# Reshaping an antibody against a Campylobacter DUF1566 protein

Our starting design is an antibody Fv that sits across a loop of a DUF1566 domain-containing protein from Campylobacter.

Target: MKKFIFLAAFCALLNAAEITPQCQRDDAKEVVVCSDKKLGNLMWQDGAKIAEATFEQAKDYCENLNFAGYAGWRLPSKAEILSIADKSRYEPAIKREFKYIAGVGASYWSGDKFEGDKNRAWIVVFKRGGDNWSELDKQNFVRCARDHQ

Starting design: VH: DVQLQESGPSLVKPSQTLSLTCSVTGDSITSGLWSWIRKFPGNRLEYMGFVDRIGKAYYNPSLKSRISITRDTSKNQYYLDLNSVTTEDTATYYCANDRDGYWGQGTLVTVSA VL: DIVLTQSPATLSVTPGNSVSLSCRASQSIFFLLHWYQQKSHESPRLLIKYTSGLVSGIPSRFSGSGSGTDFTLSINSVETEDFGMYFCQQVVGDIDTFGGGTKLEIK

Co-folded model of the target and the binder:
């Protein structure tokens, strides 16, 4: 019992460390660049005005976005947007380098459709930094990302 | 329930500074976007600028040399200063968190000699 | 600057009929358009966010559609309380612009 609990706690610490990428904010450009060993270097929008969109609108918005002088934006994958969550924080549970969020309990699209239902896609909710799903025709907030380098 | 209320003079002389206060209740001005919007005679709306949740101000380029938007988080108020007014600045001035659909009732400011 | 052109300037309708109000942008604004109603001596009332998002408390007879440069506000079965001014607002960048408005009046 005690050995098993100790091993689980040790594994939890290792997993927490692996999902906490290093981030740096460029205040002038209103972007955050995060480095992640598994996901690579990603640049994220972090501007004052945050759009709401249906899933298809959010995809098209990011793909056609010119922001901070960059093109090549896209909706993040579920794994990518979860990587900017910080579960050690609450309301909002997002990495401290990010200065803007739509509000407590705001839901953000990922580009990943839900495997069990074609009319749904994954979202992330930064109240606690967890994932959920939303119907494609609902409006959720958009935080575009791009590969950086 | 979020409420916004404009206050300030209803009459300002040309070349003076128009100064308005927006008092916000029901939410903190450190949450959301807080705008000044004016409606001219003839129903034309102009977005003047806003202050964001971290206190950074953004201004309409047409007004940039004359406009200042500031806030006092301890009073939960934000402010409009418009310098060097002319009769063309006569309008109804609204404070708003327009993204969330909250508007003040508006205050008519007349600029005349 | 992004110019929004609303048409018609005035729309006369008998209550119970349906109407569509047009807003056209001088360049693509994607889906980034809001609709407001403003009645005499009242503040603007937000109806639709981001082309098609009906705001809580707004009757379901209001709907929005469009993309790119062409946008429509539809009112199904107009009621007497719906008469007034309607404005579109683009929200692409930091500084928004508004259309010139459509006056909806009783026929």
């Amino acid at each position: 019992m005690k050995k098993f609990i100790f091993l689980a706690a040790f594994c939890a610490l290792l997993n927490a460390a692996e999902i906490t990428p290093q981030c740096q904010r460029d205040d002038a450009k209103e972007v955050v660049v995060c480095s992640d060993k598994k996901l690579g270097n990603l640049m994220w929008q972090d501007g004052a005005k945050i759009a709401e969109a249906t899933f298809e609108q959010a995809k098209d918005y990011c793909e056609n976005l010119n922001f901070a002088g960059y093109a090549g934006w896209r909706l993040p994958s579920k794994a990518e947007i979860l990587s900017i969550a910080d579960k050690s924080r609450y309301e909002p549970a997002i990495k401290r380098e990010f200065k803007y969020i739509a509000g407590v309990g705001a839901s953000y699209w990922s580009g990943d459709k839900f495997e069990g239902d074609k009319n749904r896609a994954w979202i992330v909710v930064f109240k606690r930094g967890g994932d959920n799903w939303s119907e494609l025709d609902k409006q959720n907030f958009v935080r575009c990302a791009r590969d950086h380098q | 329930d979020v409420q916004l209320q404009e206050s300030g003079p209803s009459l300002v002389k040309p070349s003076q500074t128009l100064s308005l206060t927006c008092s916000v209740t029901g939410d903190s001005i450190t949450s959301g976007l807080w705008s000044w919007i004016r409606k001219f005679p003839g129903n034309r709306l102009e977005y003047m600028g806003f202050v964001d949740r971290i206190g950074k101000a953004y201004y309409n380029p047409s007004l940039k040399s004359r406009i200042s938007i500031t806030r006092d988080t301890s009073k939960n108020q934000y402010y409009l200063d418009l310098n060097s007014v002319t009769t063309e600045d006569t309008a109804t001035y609204y404070c708003a968190n327009d993204r969330d659909g909250y508007w003040g009732q508006g205050t008519l400011v007349t600029v005349s000699a | 600057d992004i110019v929004l052109t609303q048409s018609p300037a005035t729309l006369s309708v008998t209550p119970g009929n349906s109407v569509s109000l047009s807003c056209r942008a001088s360049q693509s604004i994607f889906f980034l358009l809001h609709w407001y109603q403003q009645k005499s001596h009242e503040s603007p009332r937000l109806l639709i966010k981001y082309t098609s998002g009906l705001v809580s408390g707004i009757p379901s007879r209001f709907s929005g559609s469009g993309s790119g440069t062409d946008f429509t506000l539809s009112i199904n079965s107009v009621e007497t309380e719906d008469f007034g001014m309607y404005f579109c607002q683009q929200v692409v960048g930091d500084i928004d612009t508004f259309g010139g408005g459509t006056k909806l009046e009783i026929k």

Numbering runs sequentially along each chain. Antibody residues carry a chain name; all others belong to the target. The heavy chain meets Glu30, Ala48, Lys49, Lys99 and Tyr100, while the light chain follows the loop from Lys49 to Ala53 and reaches helical Gln57 and Tyr61.

All structures and binding changes here are computed, with no measurement to confirm them. Each mutant is built from and compared with the template, our best design so far.

## Light-chain D94R

Light-chain Asp94 hydrogen-bonds through its backbone to Lys49. Is arginine a gain, a loss or neutral?

A predicted loss. Arginine keeps that bond and forms a salt bridge with Glu30, but heavy-chain contacts with Ala48 and Lys49 slip. Positive charge beside Lys49 may be unwelcome.

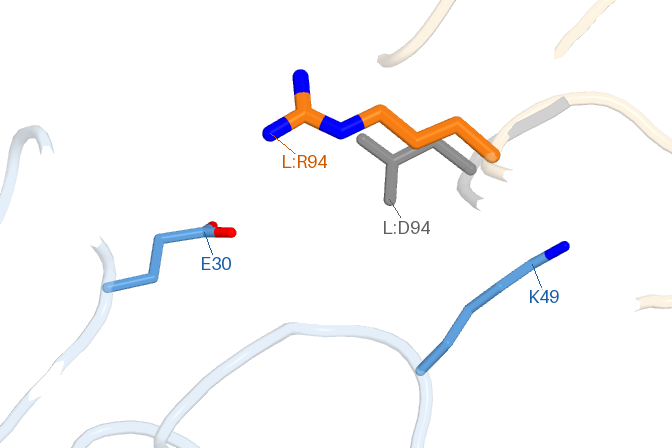
Light-chain D94R with Glu30 and Lys49, showing the old side chain in gray, the new in orange and target residues in blue. These views use one predicted model apiece and draw its polar contacts as dashes; a bond that most other predictions lack is treated as absent in the text.

## Light-chain L32N

Light-chain Leu32 rests against Tyr61. Does asparagine make a better, worse or equivalent binder?

Worse, by prediction. Asparagine only grazes Tyr61, and two other residues lose contacts with Lys49. The aromatic ring probably prefers a nonpolar neighbor.

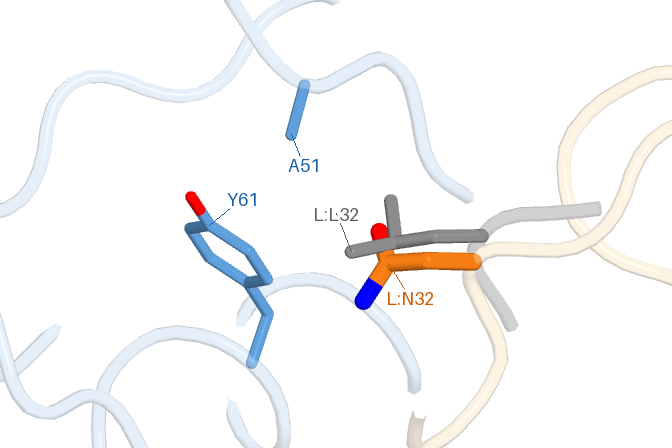
Light-chain L32N with Ala51 and Tyr61.

## Light-chain Y50F

Light-chain Tyr50 lies against Ala51 and Glu52 and hydrogen-bonds to Ile50's backbone. Is binding worse without its hydroxyl?

No, it is predicted to be better, and this becomes the template. Phenylalanine keeps the packing, drops the Ile50 bond and bonds through its backbone to Gln139. Light-chain Phe30 and Phe31 gain packing, while heavy-chain Arg99 leaves the like-charged Lys49. Shedding the hydroxyl may let the interface settle.

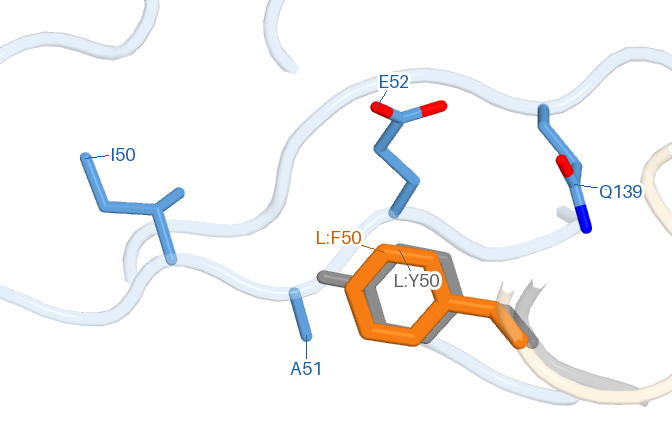
Light-chain Y50F with Ile50, Ala51, Glu52 and Gln139.

## Heavy-chain D52M + I54F, light-chain F31W + F50V

Heavy-chain Asp52 bonds to Tyr100, and heavy-chain Ile54 touches Lys99 and Tyr100. The two light-chain phenylalanines cover Ala51 through Ala53, Gln57 and Tyr61. Are these replacements likely to hurt?

Yes, predicted binding falls sharply, and no reliable pose emerges. Lost bonding or altered bulk could be responsible, but we cannot single out a replacement.

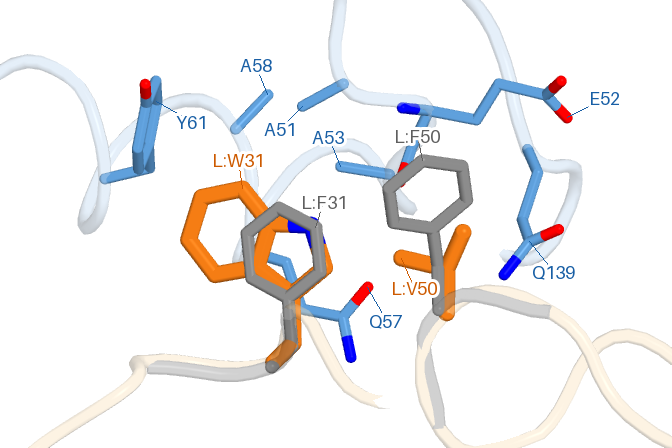
Light-chain F31W + F50V laid onto the template's pose, near Ala51, Glu52, Gln57 and Tyr61.

## Heavy-chain K56R, light-chain F30M + F31Y + K49H

Heavy-chain Lys56 pairs with Glu30, and light-chain Lys49 with Glu52. Both phenylalanines touch Tyr61. What happens to affinity?

Computed affinity drops steeply. Arginine keeps the Glu30 bridge, and methionine and tyrosine still reach Tyr61. Histidine, however, gives up the Glu52 bridge, and light-chain Phe50 loses Ala51 and Gln139. Those losses plausibly outweigh new bonds to the target's backbone.

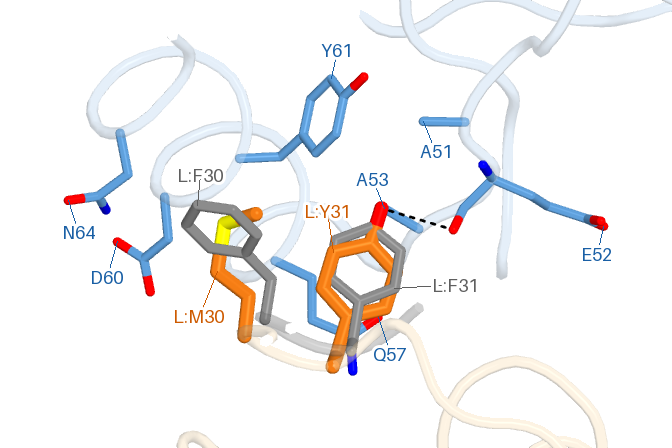
Light-chain F31Y + F30M with Glu52, Gln57, Tyr61 and Asn64.

## Heavy-chain R53S + K56R

Heavy-chain Arg53 bonds to Lys99's backbone and leans on Tyr100; heavy-chain Lys56 pairs with Glu30. Gain, loss or neutral?

About neutral in the prediction, so the template stays. Serine hardly reaches Lys99 or Tyr100, while the new arginine keeps Glu30 and bonds to Asp27's backbone. The effects may cancel.

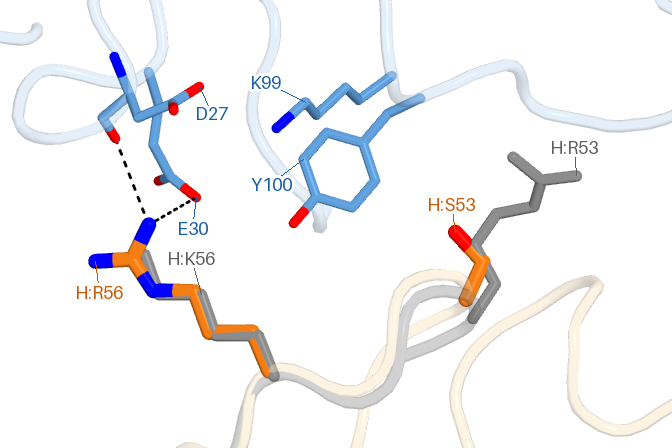
Heavy-chain K56R + R53S with Asp27, Glu30, Lys99 and Tyr100.

## Heavy-chain L33N + R53Q + R99W, light-chain F31V

The leucine touches Ala48 and Lys49, the arginines bond to the backbones of Lys99 and Ala102 respectively, and the phenylalanine spans Ala51, Ala53, Gln57 and Tyr61. Better binder, worse or equivalent?

Better, as modelled, and all four replacements enter the template. Asparagine bonds to Ala48's backbone, and glutamine to Ile101's while touching Tyr100. Tryptophan covers Ile50 and Ala102, valine keeps only Gln57, and light-chain Gly93 gains a backbone bond to Lys49. Burying nonpolar surface while satisfying backbone groups probably helps, though no replacement can take individual credit.

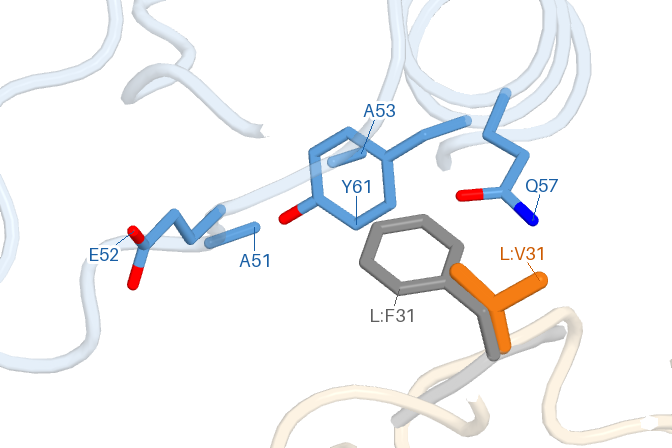
Light-chain F31V with Ala51, Ala53, Gln57 and Tyr61.

## Heavy-chain Q53S, light-chain D94T

The glutamine holds Tyr100 and Ile101, and the aspartate's backbone bonds to Lys49. Does this mutant bind worse than the template?

Yes, it is predicted to. Threonine preserves the backbone bond, but serine loses Ile101 and merely brushes Tyr100. Either shorter reach or the missing negative charge could explain it.

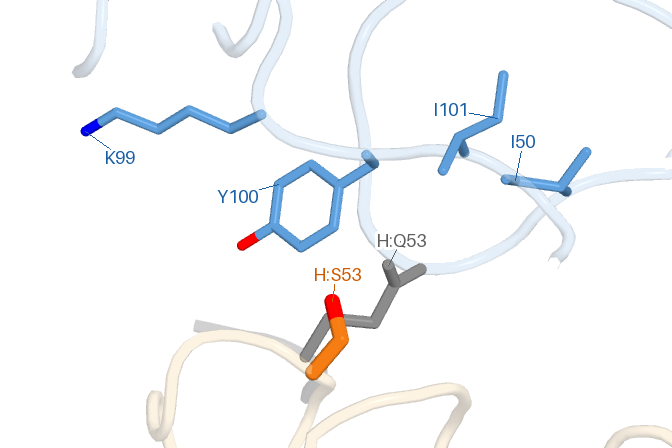
Heavy-chain Q53S with Lys99, Tyr100 and Ile101.

## Heavy-chain K56H + Y58G + D98N, light-chain L32V

The lysine and tyrosine both engage Glu30, the tyrosine also meeting Ala48 and Tyr100. The aspartate has no steady partner, and the leucine touches Tyr61. Would you expect the interaction to suffer?

It suffers greatly in the prediction, leaving no trustworthy pose. Replacing both partners of Glu30 is one possible cause.

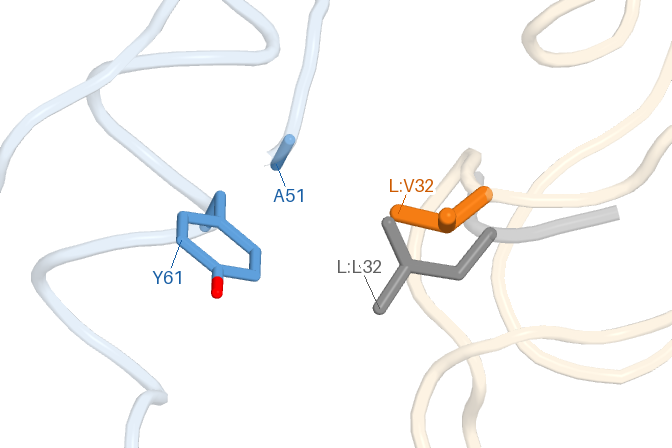
Light-chain L32V laid onto the template's pose, near Ala51 and Tyr61.

## Heavy-chain D98N + W99V, light-chain F30H + D96Y

Heavy-chain Asp98 makes no lasting contact, while heavy-chain Trp99 covers Ile50 and Ala102. Light-chain Phe30 skims Asp60, and light-chain Asp96 pairs with Lys49. How does affinity respond?

Predicted affinity decreases markedly. Histidine reaches Tyr61 and Asn64, but neither asparagine nor valine holds the target. Tyrosine rests against Lys49, whose salt bridge passes to light-chain Asp94. Losing the tryptophan's packing and the original charge pair seems costly.

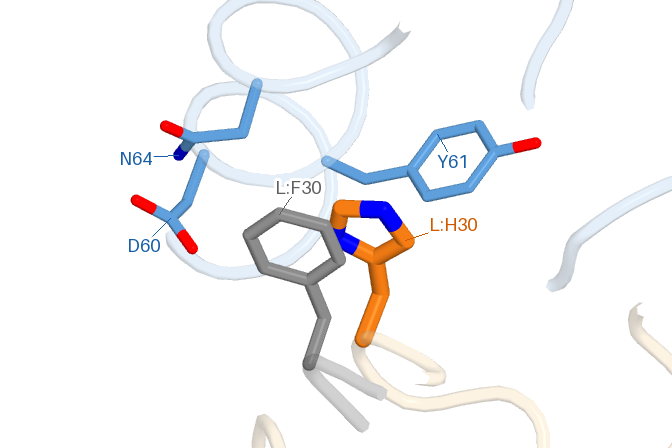
Light-chain F30H with Asp60, Tyr61 and Asn64.

## Light-chain F30S + V92K

The phenylalanine only skims Asp60, and the valine has no stable target contact. Gain, loss or neutral?

A predicted gain, and both replacements join the template. Serine just brushes Tyr61, and the new lysine finds no steady partner. Light-chain Lys49 gains a backbone bond to Gln139, while light-chain Asp94 loses its own to target Lys49. These contacts do not clearly explain the improvement.

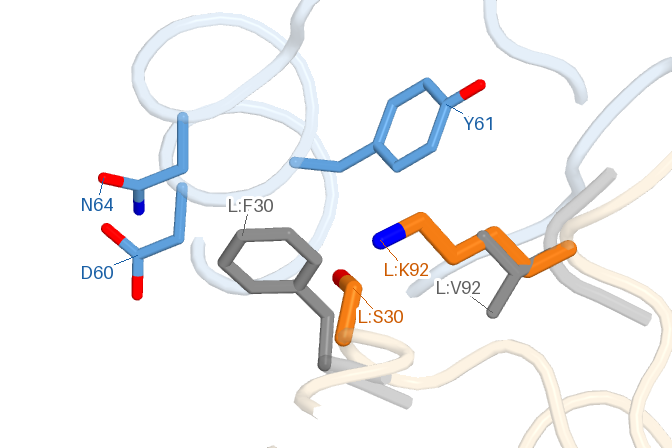
Light-chain F30S + V92K with Asp60, Tyr61 and Asn64.

## Heavy-chain N33Y, light-chain F50D

The asparagine bonds to Ala48's backbone; the phenylalanine meets Ala51, Glu52 and Gln139. Is the mutant better, worse or equivalent?

Far worse, by computation, with no dependable pose. Tyrosine might crowd the loop, and aspartate might repel Glu52.

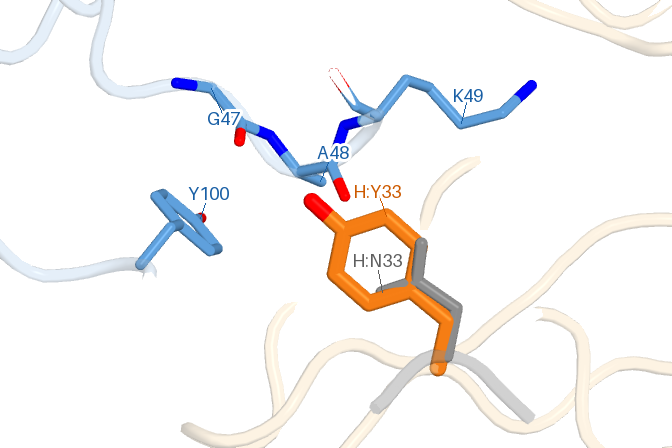
Heavy-chain N33Y laid onto the template's pose, near Gly47, Ala48, Lys49 and Tyr100.

## Light-chain G53P

Light-chain Gly53 lightly touches Gln139. Is proline worse for binding?

Yes, much worse in the model. Proline presses against Gln139, and light-chain Phe50 loses its backbone bond there. The rigid ring may crowd Gln139 or distort the antibody loop.

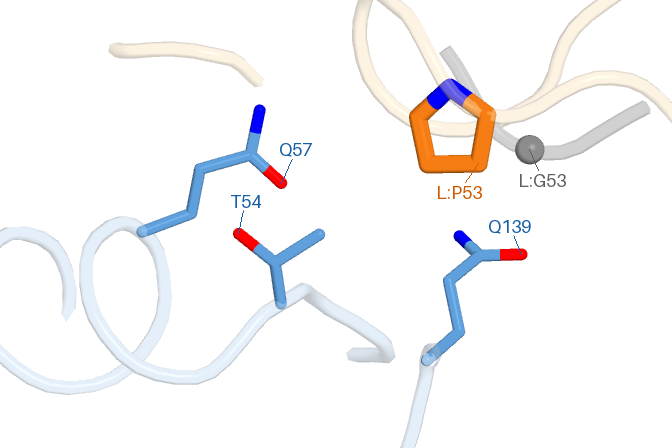
Light-chain G53P with Thr54, Gln57 and Gln139.

## Heavy-chain Q53A, light-chain F50Y + G53R + G93Y

The glutamine holds Tyr100 and Ile101. Light-chain Phe50 bonds to Gln139, light-chain Gly53 grazes it, and light-chain Gly93 bonds to Lys49. Is this combination likely to hurt?

Yes, severely, according to the prediction, and the pose is uncertain. Large side chains replacing two glycines may not fit, although the other replacements could contribute.

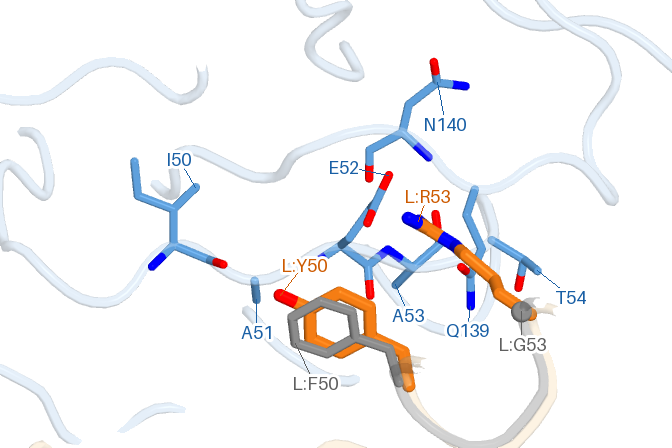
Light-chain F50Y + G53R laid onto the template's pose, near Ala51, Glu52 and Gln139.

## Heavy-chain D52E + I54L, light-chain F50L + G53P

Both heavy-chain residues contact Tyr100, and both light-chain residues border Gln139. What is the effect on affinity?

Expected affinity falls a long way, with no convincing pose to inspect. Proline alone is already damaging in the model, so we learn little about its companions.

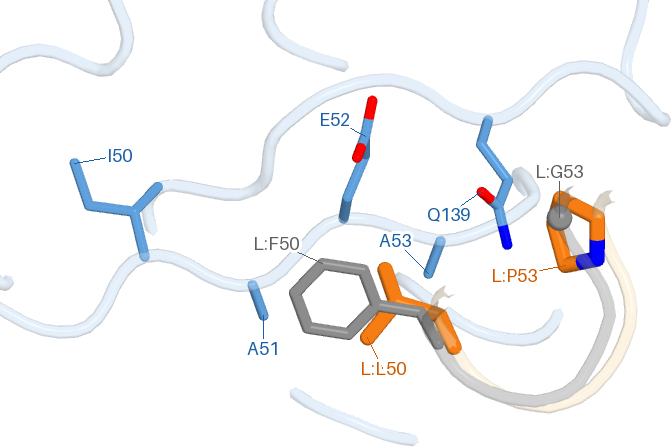
Light-chain F50L + G53P laid onto the template's pose, near Ala51, Glu52 and Gln139.

## Light-chain G53V

Light-chain Gly53 sits at the edge of Gln139. Is valine a gain, a loss or neutral?

A predicted loss, though milder than with proline. Valine contacts Gln139, but light-chain Lys49 and Phe50 both lose their backbone bonds to it. Added bulk here apparently displaces more useful interactions.

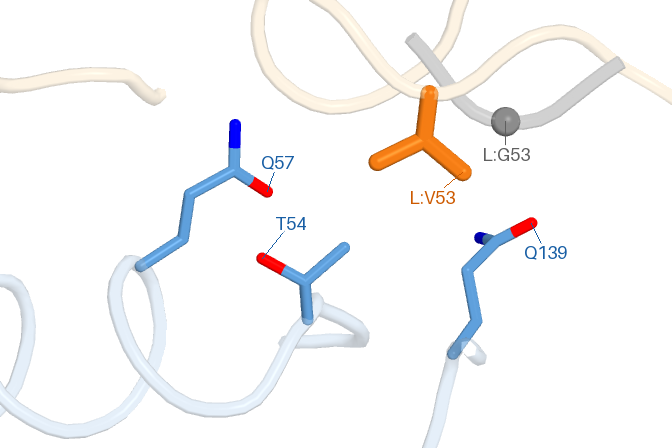
Light-chain G53V with Thr54, Gln57 and Gln139.

## What this target wants

The best design carries heavy-chain L33N + R53Q + R99W and light-chain F30S + F31V + Y50F + V92K. It is predicted to bind far better than the start, with a confidently modelled interface.

Final design: VH: DVQLQESGPSLVKPSQTLSLTCSVTGDSITSGNWSWIRKFPGNRLEYMGFVDQIGKAYYNPSLKSRISITRDTSKNQYYLDLNSVTTEDTATYYCANDWDGYWGQGTLVTVSA VL: DIVLTQSPATLSVTPGNSVSLSCRASQSISVLLHWYQQKSHESPRLLIKFTSGLVSGIPSRFSGSGSGTDFTLSINSVETEDFGMYFCQQVKGDIDTFGGGTKLEIK

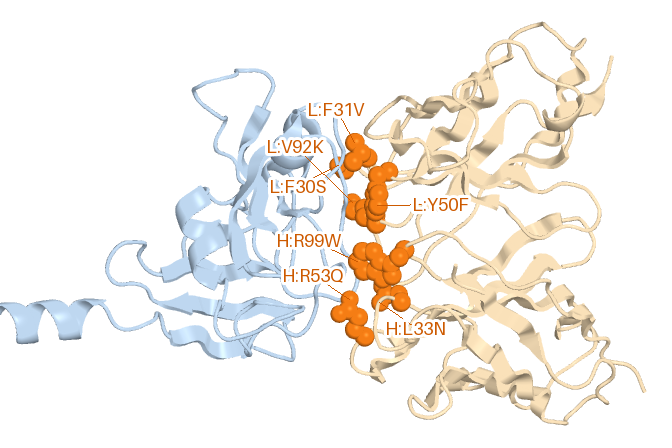
The final complex, with the target pale blue, the binder pale orange and side chains that differ from the start as orange spheres.

The predictions favor polar side chains that reach the target's backbone, with heavy-chain Asn33 at Ala48 and heavy-chain Gln53 at Ile101. They also favor nonpolar cover: heavy-chain Trp99 on Ile50 and Ala102, light-chain Phe50 on Ala51 and Glu52, and light-chain Leu32 on Tyr61. Of these, only the light-chain preferences rest on single replacements.

The favored designs keep charges paired: heavy-chain Lys56 with Glu30, light-chain Lys49 with Glu52, and light-chain Asp96 with target Lys49. They also retain heavy-chain Phe50, Asp52, Ile54 and Tyr58 around target Ala48 and Tyr100, whereas light-chain positions 30 and 31 can do without rings.

The predictions argue against arginine at light-chain 94, asparagine at light-chain 32, and proline or valine at light-chain 53, where glycine seems to leave room for backbone bonds to Gln139.